Target, ribosome maturation factor RimM from a Bacteroidota bacterium: MEGSKGRESRELKPLPLSALFLWGRVLRPHGLQGALLVDVLAENPQAYDRSAFWVAFPGQLEAHPYRVAFLRPDRSSRTACRWRLKLSGVADRTQAEPFRGAELYLPRTYLPPLPEGQFYYVEAIGATVCEADGSPRGQLVEIFPGPAYDFFIVRNEQAEEFWIPAPFVKGLDRANHRLYVEAPADLWDPNLARGRP

Starting nanobody, numbered sequentially along the chain: QVQLVETGGGLVQAGGSLRLSCAASGNISGIRGMGWFRQAPGKQRELVAAIIGRNRKNYADSVKGRFTISRDNTKGSVYLQMNSLKPEDTAVYYCAAYIVRGYIRSNAYWGRGTQVTVSS

Every structure and binding outcome described here was predicted by computation, and none was measured.

## Candidate 1

Val100→Pro in CDR3 sharply reduced predicted binding. The valine had only grazed target Leu41, and the variant could not be placed reliably on the target. So light a contact hardly explained the loss, and proline may instead have restricted the loop backbone unfavorably.

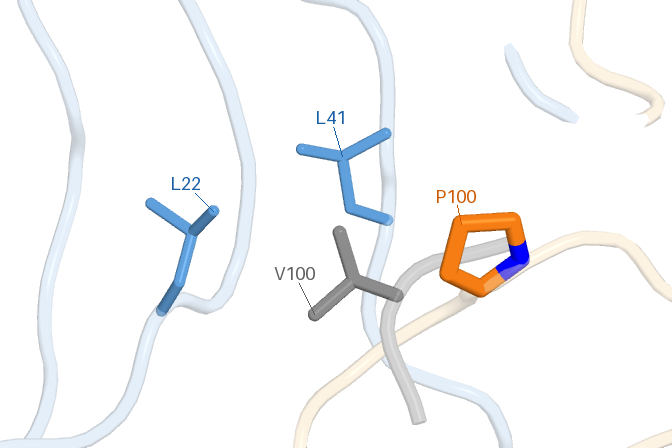
Val100→Pro near target Leu22 and Leu41, with the old side chain in gray, the new one in orange and target residues in blue. Here and below, any dashes link polar atoms that lie close in one sampled model; a bond that most other predictions lack is treated as absent in the text.

## Candidate 2

With Gly102→Ser in CDR3, predicted affinity fell steeply. Gly102 had lightly touched target Glu43 and Tyr121, whereas the serine variant yielded no dependable complex. The loop may have needed glycine's small size or backbone freedom.

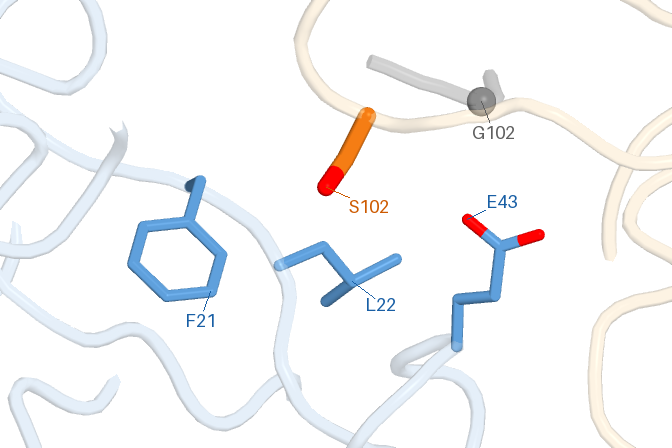
Gly102→Ser near target Phe21, Leu22 and Glu43.

## Candidate 3

Ile104→Thr in CDR3 produced a large predicted loss. Isoleucine had rested against target Leu114 and Tyr120, and with threonine the binding geometry became uncertain. The starting design may have depended on this nonpolar packing.

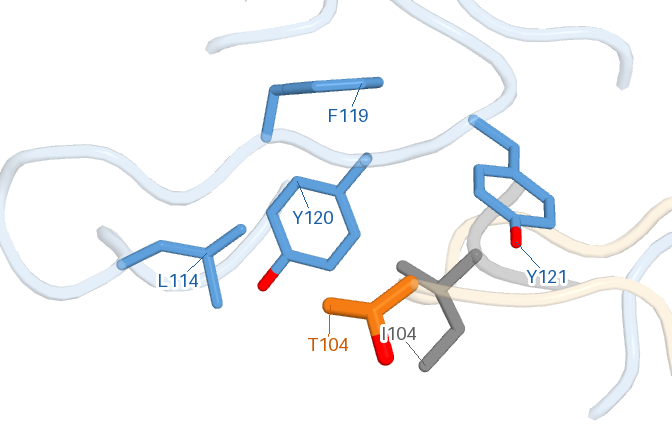
Ile104→Thr beside target Leu114, Phe119, Tyr120 and Tyr121.

## Candidate 4

Ile52→Leu in CDR2 and Tyr103→Leu in CDR3 together reduced predicted binding. Position 52 still packed against target Glu142 and Phe144. Position 103 kept its contact with target Tyr120 and its main-chain hydrogen bond to target Tyr121. These unchanged contacts did not explain the loss.

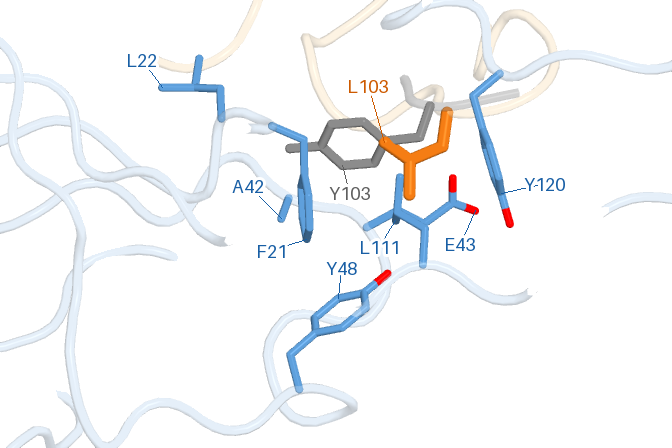
Tyr103→Leu among target Phe21, Tyr48, Leu111 and Tyr120.

## Candidate 5

Predicted affinity fell sharply with Ile52→Leu alone. Isoleucine had lain against target Glu142 and Phe144, but no reliable arrangement emerged with leucine, suggesting that side-chain branching mattered. The milder loss in candidate 4 hinted that Leu103 had partly compensated.

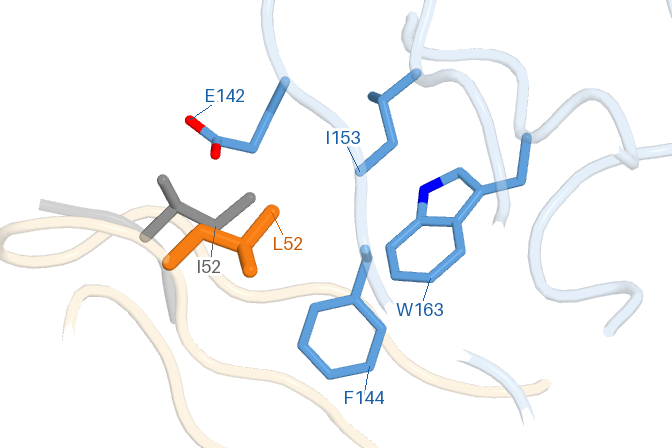
Ile52→Leu near target Glu142, Phe144, Ile153 and Trp163.

## Candidate 6

Ile104→Pro greatly reduced predicted binding. Where the CDR3 isoleucine had met target Leu114 and Tyr120, no trustworthy contacts could be assigned to proline. Both a smaller nonpolar surface and a constrained backbone could have contributed.

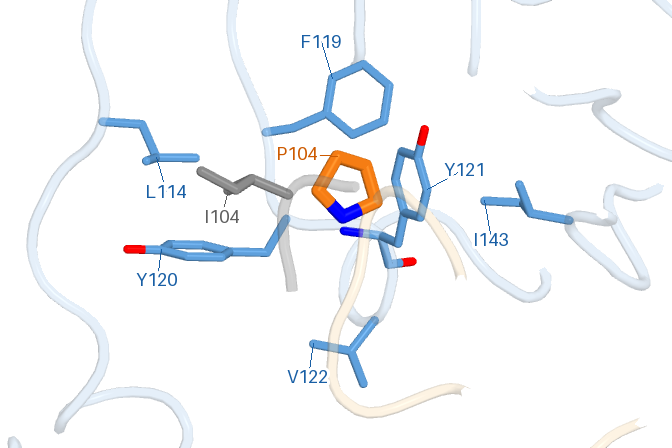
Ile104→Pro, overlaid on the earlier design's pose, near target Leu114, Tyr120 and Tyr121.

## Candidate 7

Combining Asn58→Lys in CDR2 with Tyr103→Leu gave a predicted loss. Lysine lay against target Trp163, as asparagine had. Leu103 retained the contacts with target Tyr120 and Tyr121 and also reached target Phe21, so the contacts offered no clear cause.

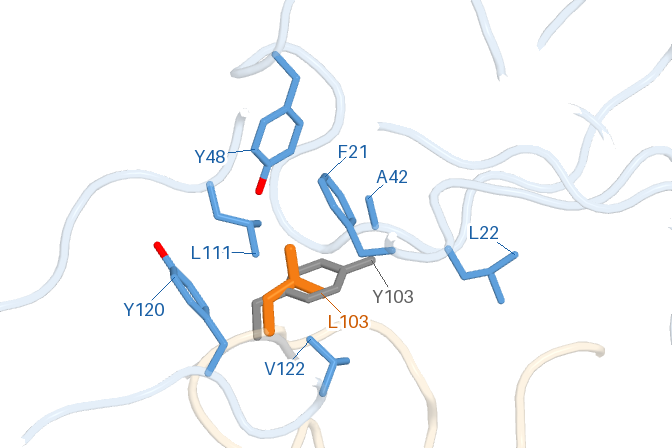
Tyr103→Leu near target Phe21, Leu111, Tyr120 and Val122.

## Candidate 8

Tyr103→Arg caused a large fall in predicted affinity. Tyrosine had packed against target Tyr120 and bonded through its backbone to target Tyr121, while the arginine variant had no well-defined placement. A charged group probably suited this largely nonpolar patch poorly.

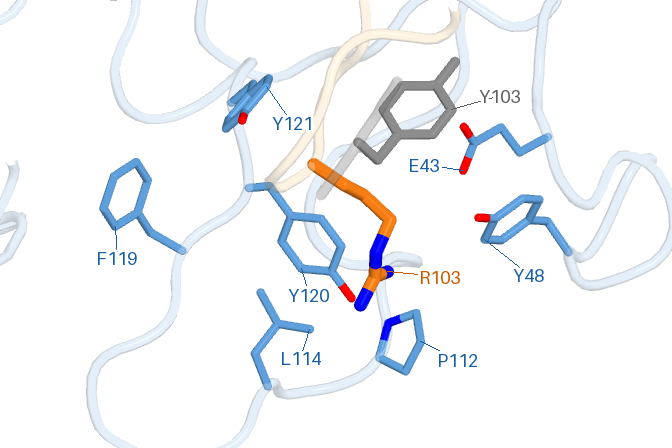
Tyr103→Arg, overlaid on the earlier design's pose, near target Glu43, Tyr48, Leu114 and Tyr120.

## Candidate 9

Gly30→Ser in CDR1, Asn58→Lys in CDR2, and Tyr103→Leu and Ser106→Val in CDR3 together improved predicted binding, replacing the starting design as the running best.

Val106 kept serine's contact with target Pro145 and its backbone hydrogen bond to target Asp150, and added packing against target Tyr121, Ile143 and Asp150. Leu103 preserved tyrosine's contacts and also met target Phe21 and Leu111. Lys58 stayed on target Trp163, while Ser30 brushed target Asp39 in addition to Arg25 and Leu41.

Comparison with candidate 7 pointed to Ser30, Val106 or both. Valine's broader packing seemed the likelier cause, although neither change was isolated.

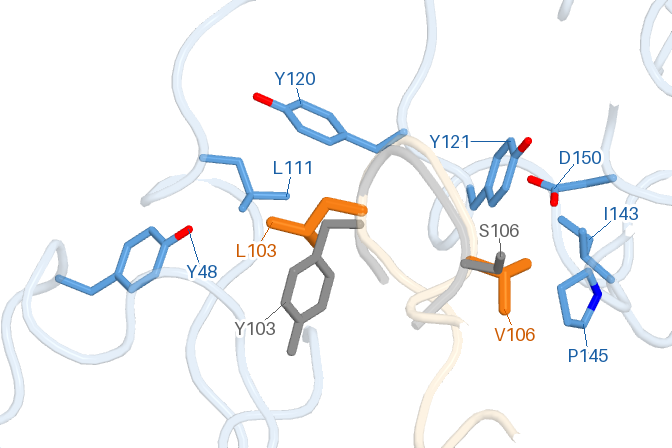
Tyr103→Leu and Ser106→Val with target Leu111, Tyr120, Tyr121, Ile143, Pro145 and Asp150.

## Candidate 10

Predicted affinity rose with Arg101→Gly in CDR3, and the change was carried forward. In the previous running best, arginine had contacted target Ile125 and formed a salt bridge with target Glu142. Glycine merely grazed target Leu41, against which binder Val100 no longer packed. The contacts thus did not account for the gain, though glycine may have eased strain in the loop.

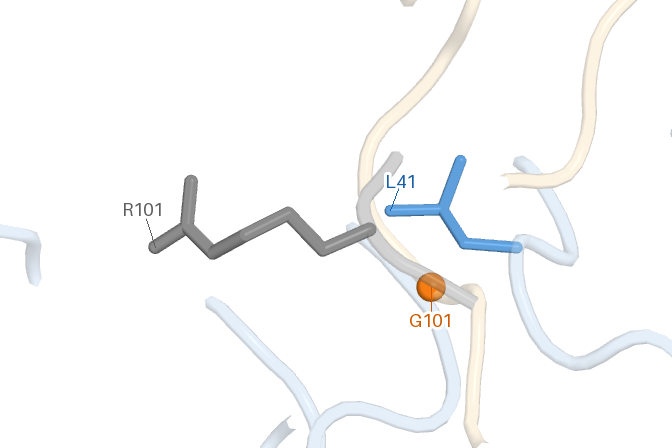
Arg101→Gly near target Leu41, with the old binder overlaid on the new pose.

## Candidate 11

Ile99→Leu and Ile104→Thr, both in CDR3, brought a predicted gain and entered the running best. Leu99 packed against target Leu41, which isoleucine had scarcely reached. Thr104 met target Leu114 and Tyr120, where Ile104 had by then engaged only the latter. Elsewhere, binder Leu103 regained contact with target Phe21, and binder Ser30 lost a hydrogen bond to target Arg25.

Since threonine alone had given a large predicted loss in candidate 3, its effect apparently depended on the surrounding loop. Better nonpolar packing by Leu99 may have helped, but neither change could be credited separately.

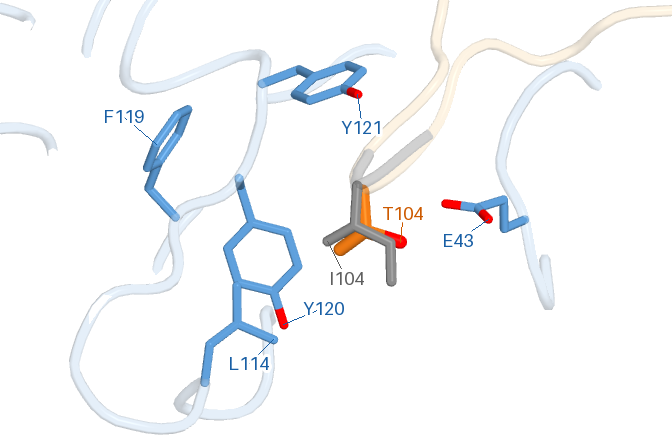
Ile104→Thr near target Glu43, Leu114, Tyr120 and Tyr121.

## Candidate 12

Gly26→Val, Ser29→Asp and Gly35→Met in CDR1, with Tyr59→Trp in CDR2, strongly reduced predicted binding. Asp29 exchanged serine's hydrogen bonds to target Arg25 and Asp39 for a salt bridge with target Arg82, and position 26 lost its faint contact with that arginine. Met35 pressed against target Phe144 and Pro145, where glycine had only brushed the former, and binder Ile52 lost its packing on target Glu142. Position 59 remained marginal, near target Gly195. Lost hydrogen bonds or crowding at position 35 were plausible causes that could not be separated.

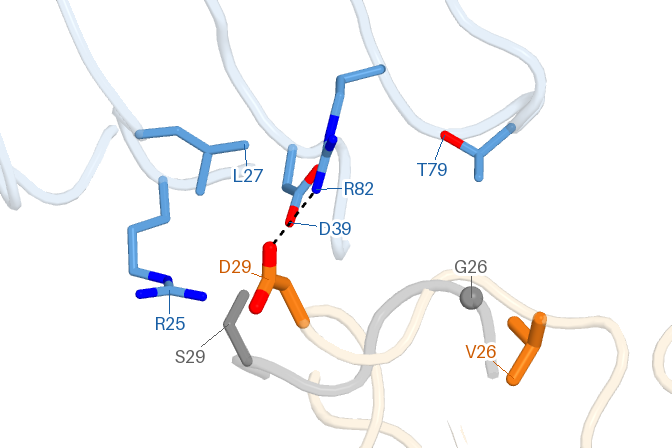
Ser29→Asp and Gly26→Val near target Arg25, Asp39 and Arg82.

## Candidate 13

A large predicted loss followed Leu103→Gly in CDR3. Packing against target Phe21, Leu111 and Tyr120 vanished, and the main-chain hydrogen bond moved from target Tyr121 to Val122. Although binder Val106 gained contact with target Tyr121, the loop apparently needed a substantial hydrophobic anchor at position 103.

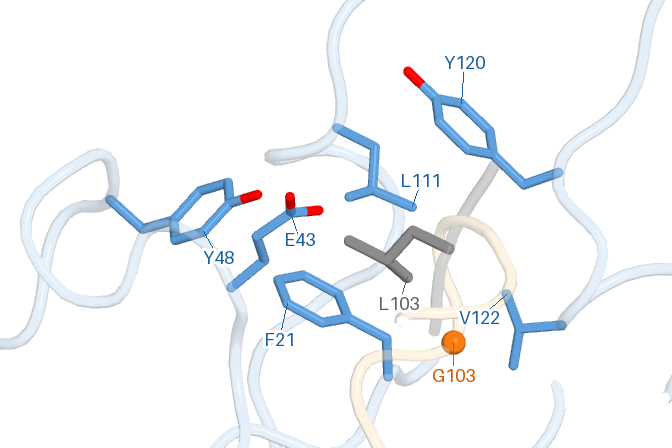
Leu103→Gly among target Phe21, Leu111, Tyr120 and Val122.

## Candidate 14

Tyr98→Phe in CDR3 lowered predicted affinity. The ring stayed on target Phe144 and Pro145, but its hydrogen bond to target Glu142 gave way to simple packing. Binder Val106 also reached target Phe144. The result suggested that pairing the hydroxyl with the carboxylate was worth more than these added contacts.

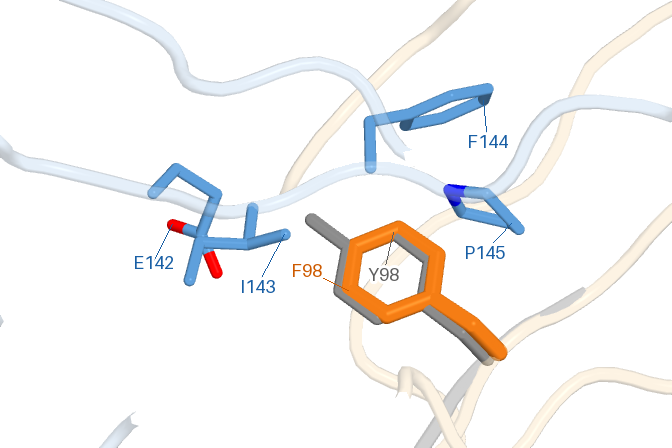
Tyr98→Phe beside target Glu142, Ile143, Phe144 and Pro145.

## Candidate 15

Ala50→Ser in CDR2 left predicted binding essentially unchanged and was not retained. Alanine had contacted target Phe144 and Trp163, whereas serine kept only the first. Either small side chain appeared to fit beside these rings.

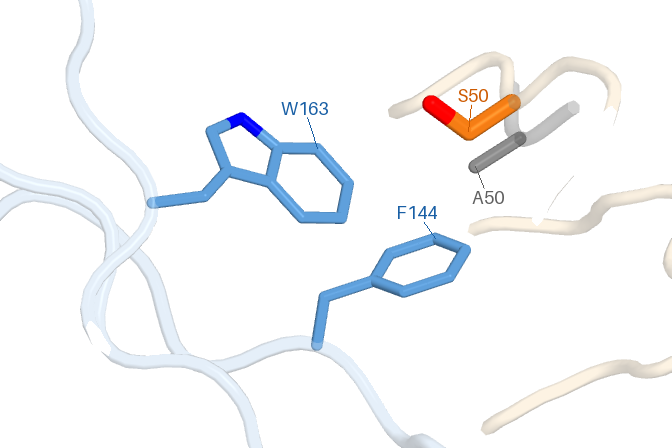
Ala50→Ser beside target Phe144 and Trp163.

## Candidate 16

With Lys58→Gln in CDR2 and Val106→Trp in CDR3, predicted affinity fell steeply. Gln58 remained on target Trp163 but lacked lysine's hydrogen bond to the backbone of target Leu192. Trp106 packed against target Tyr121, Ile125 and Ile143 and bonded to the backbone of the last, giving up valine's contacts with target Pro145 and Asp150, including the hydrogen bond. Binder Arg105 newly met target Tyr121. The bulky indole may have displaced the loop, although either change could have contributed.

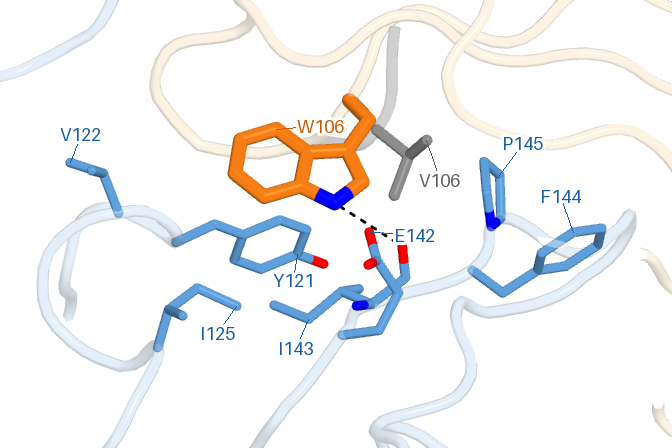
Val106→Trp among target Tyr121, Ile125, Ile143 and Pro145.

## Candidate 17

Gly102→Ser, now made in the altered CDR3, reduced predicted binding. Both residues only skimmed target Tyr121, so contacts did not explain the difference. Together with candidate 2, this suggested a conformational preference for glycine.

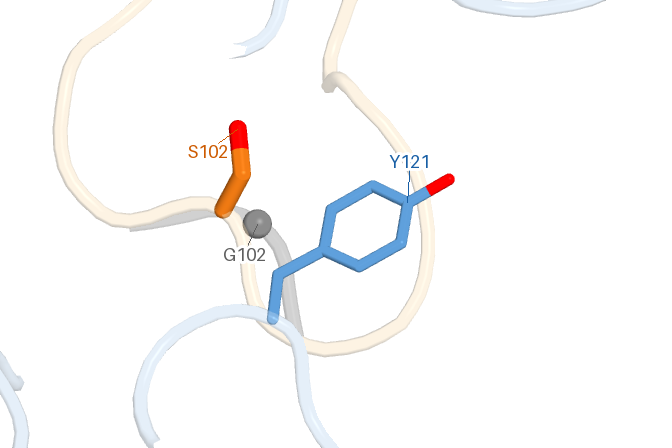
Gly102→Ser beside target Tyr121.

## Candidate 18

Gly35→Leu in CDR1 and Lys58→Thr in CDR2 gave a predicted loss. Leu35 packed against target Pro145 in place of glycine's light touch on target Phe144, and binder Phe37 and Ala50 both lost contact with that ring. Thr58 kept target Trp163 but not the hydrogen bond to target Leu192. Added bulk at position 35, shorter reach at position 58 or both may have been responsible.

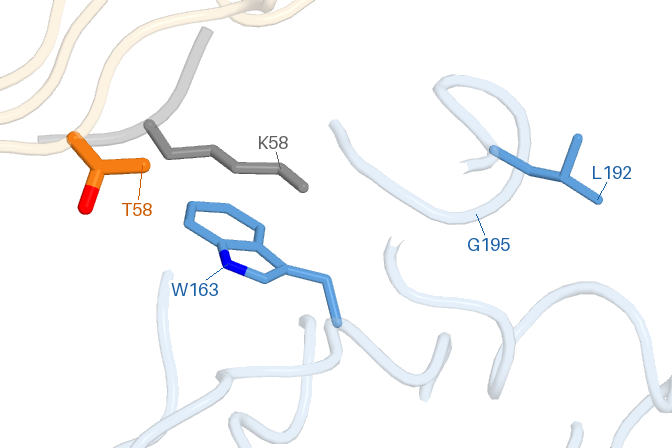
Lys58→Thr near target Trp163, Leu192 and Gly195.

## Resulting design

Candidate 11 was the best overall, with predicted binding greatly improved over the start. It carried Gly30→Ser, Asn58→Lys, Ile99→Leu, Arg101→Gly, Tyr103→Leu, Ile104→Thr and Ser106→Val, and its interface was modelled with confidence.

Final sequence: QVQLVETGGGLVQAGGSLRLSCAASGNISSIRGMGWFRQAPGKQRELVAAIIGRNRKKYADSVKGRFTISRDNTKGSVYLQMNSLKPEDTAVYYCAAYLVGGLTRVNAYWGRGTQVTVSS

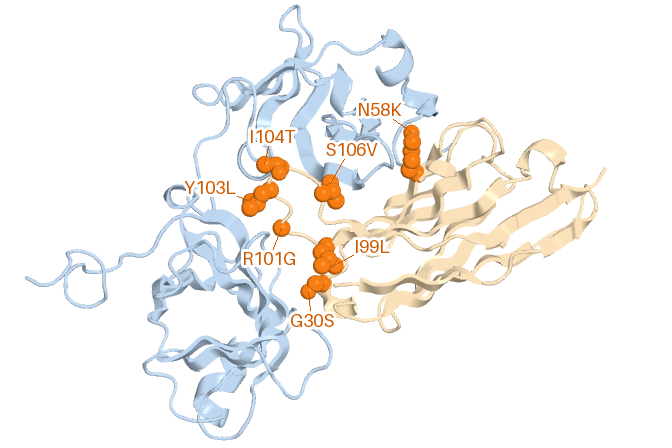
The final complex, with the target in pale blue, the binder in pale orange and side chains that differ from the start as orange spheres.

## What the predictions favored

The predictions favored a CDR3 that combined nonpolar packing with backbone hydrogen bonds to target Tyr121 and Asp150. Leucine at binder position 103 covered target Phe21, Leu111 and Tyr120, and a compact valine at 106 fitted against target Ile143 and Pro145. Binder Leu99, on target Leu41, and Thr104, on target Leu114 and Tyr120, were favored as a pair. Glycine was preferred at 101 and 102 despite making little contact.

Target residues Glu142 to Pro147, with nearby Trp163, formed the other main surface. Here the models favored a hydrogen-bonding tyrosine at binder position 98, isoleucine at 52 and a small residue at 50. Binder Arg32 and Arg56 supplied salt bridges to target Glu142, and framework Phe37, Arg45, Leu47 and Trp110 added packing, although none of these was varied. The best design also kept Ser29 bonded to target Arg25 and Asp39, and a long Lys58 reaching the backbone of target Leu192.

The predictions argued against proline at binder positions 100 or 104, serine at 102, arginine or glycine at 103, leucine at 52 and removal of the hydroxyl at 98. Bulk at 35 or 106, aspartate at 29 and shorter replacements for Lys58 also appeared unfavorable, but were tested only alongside other changes.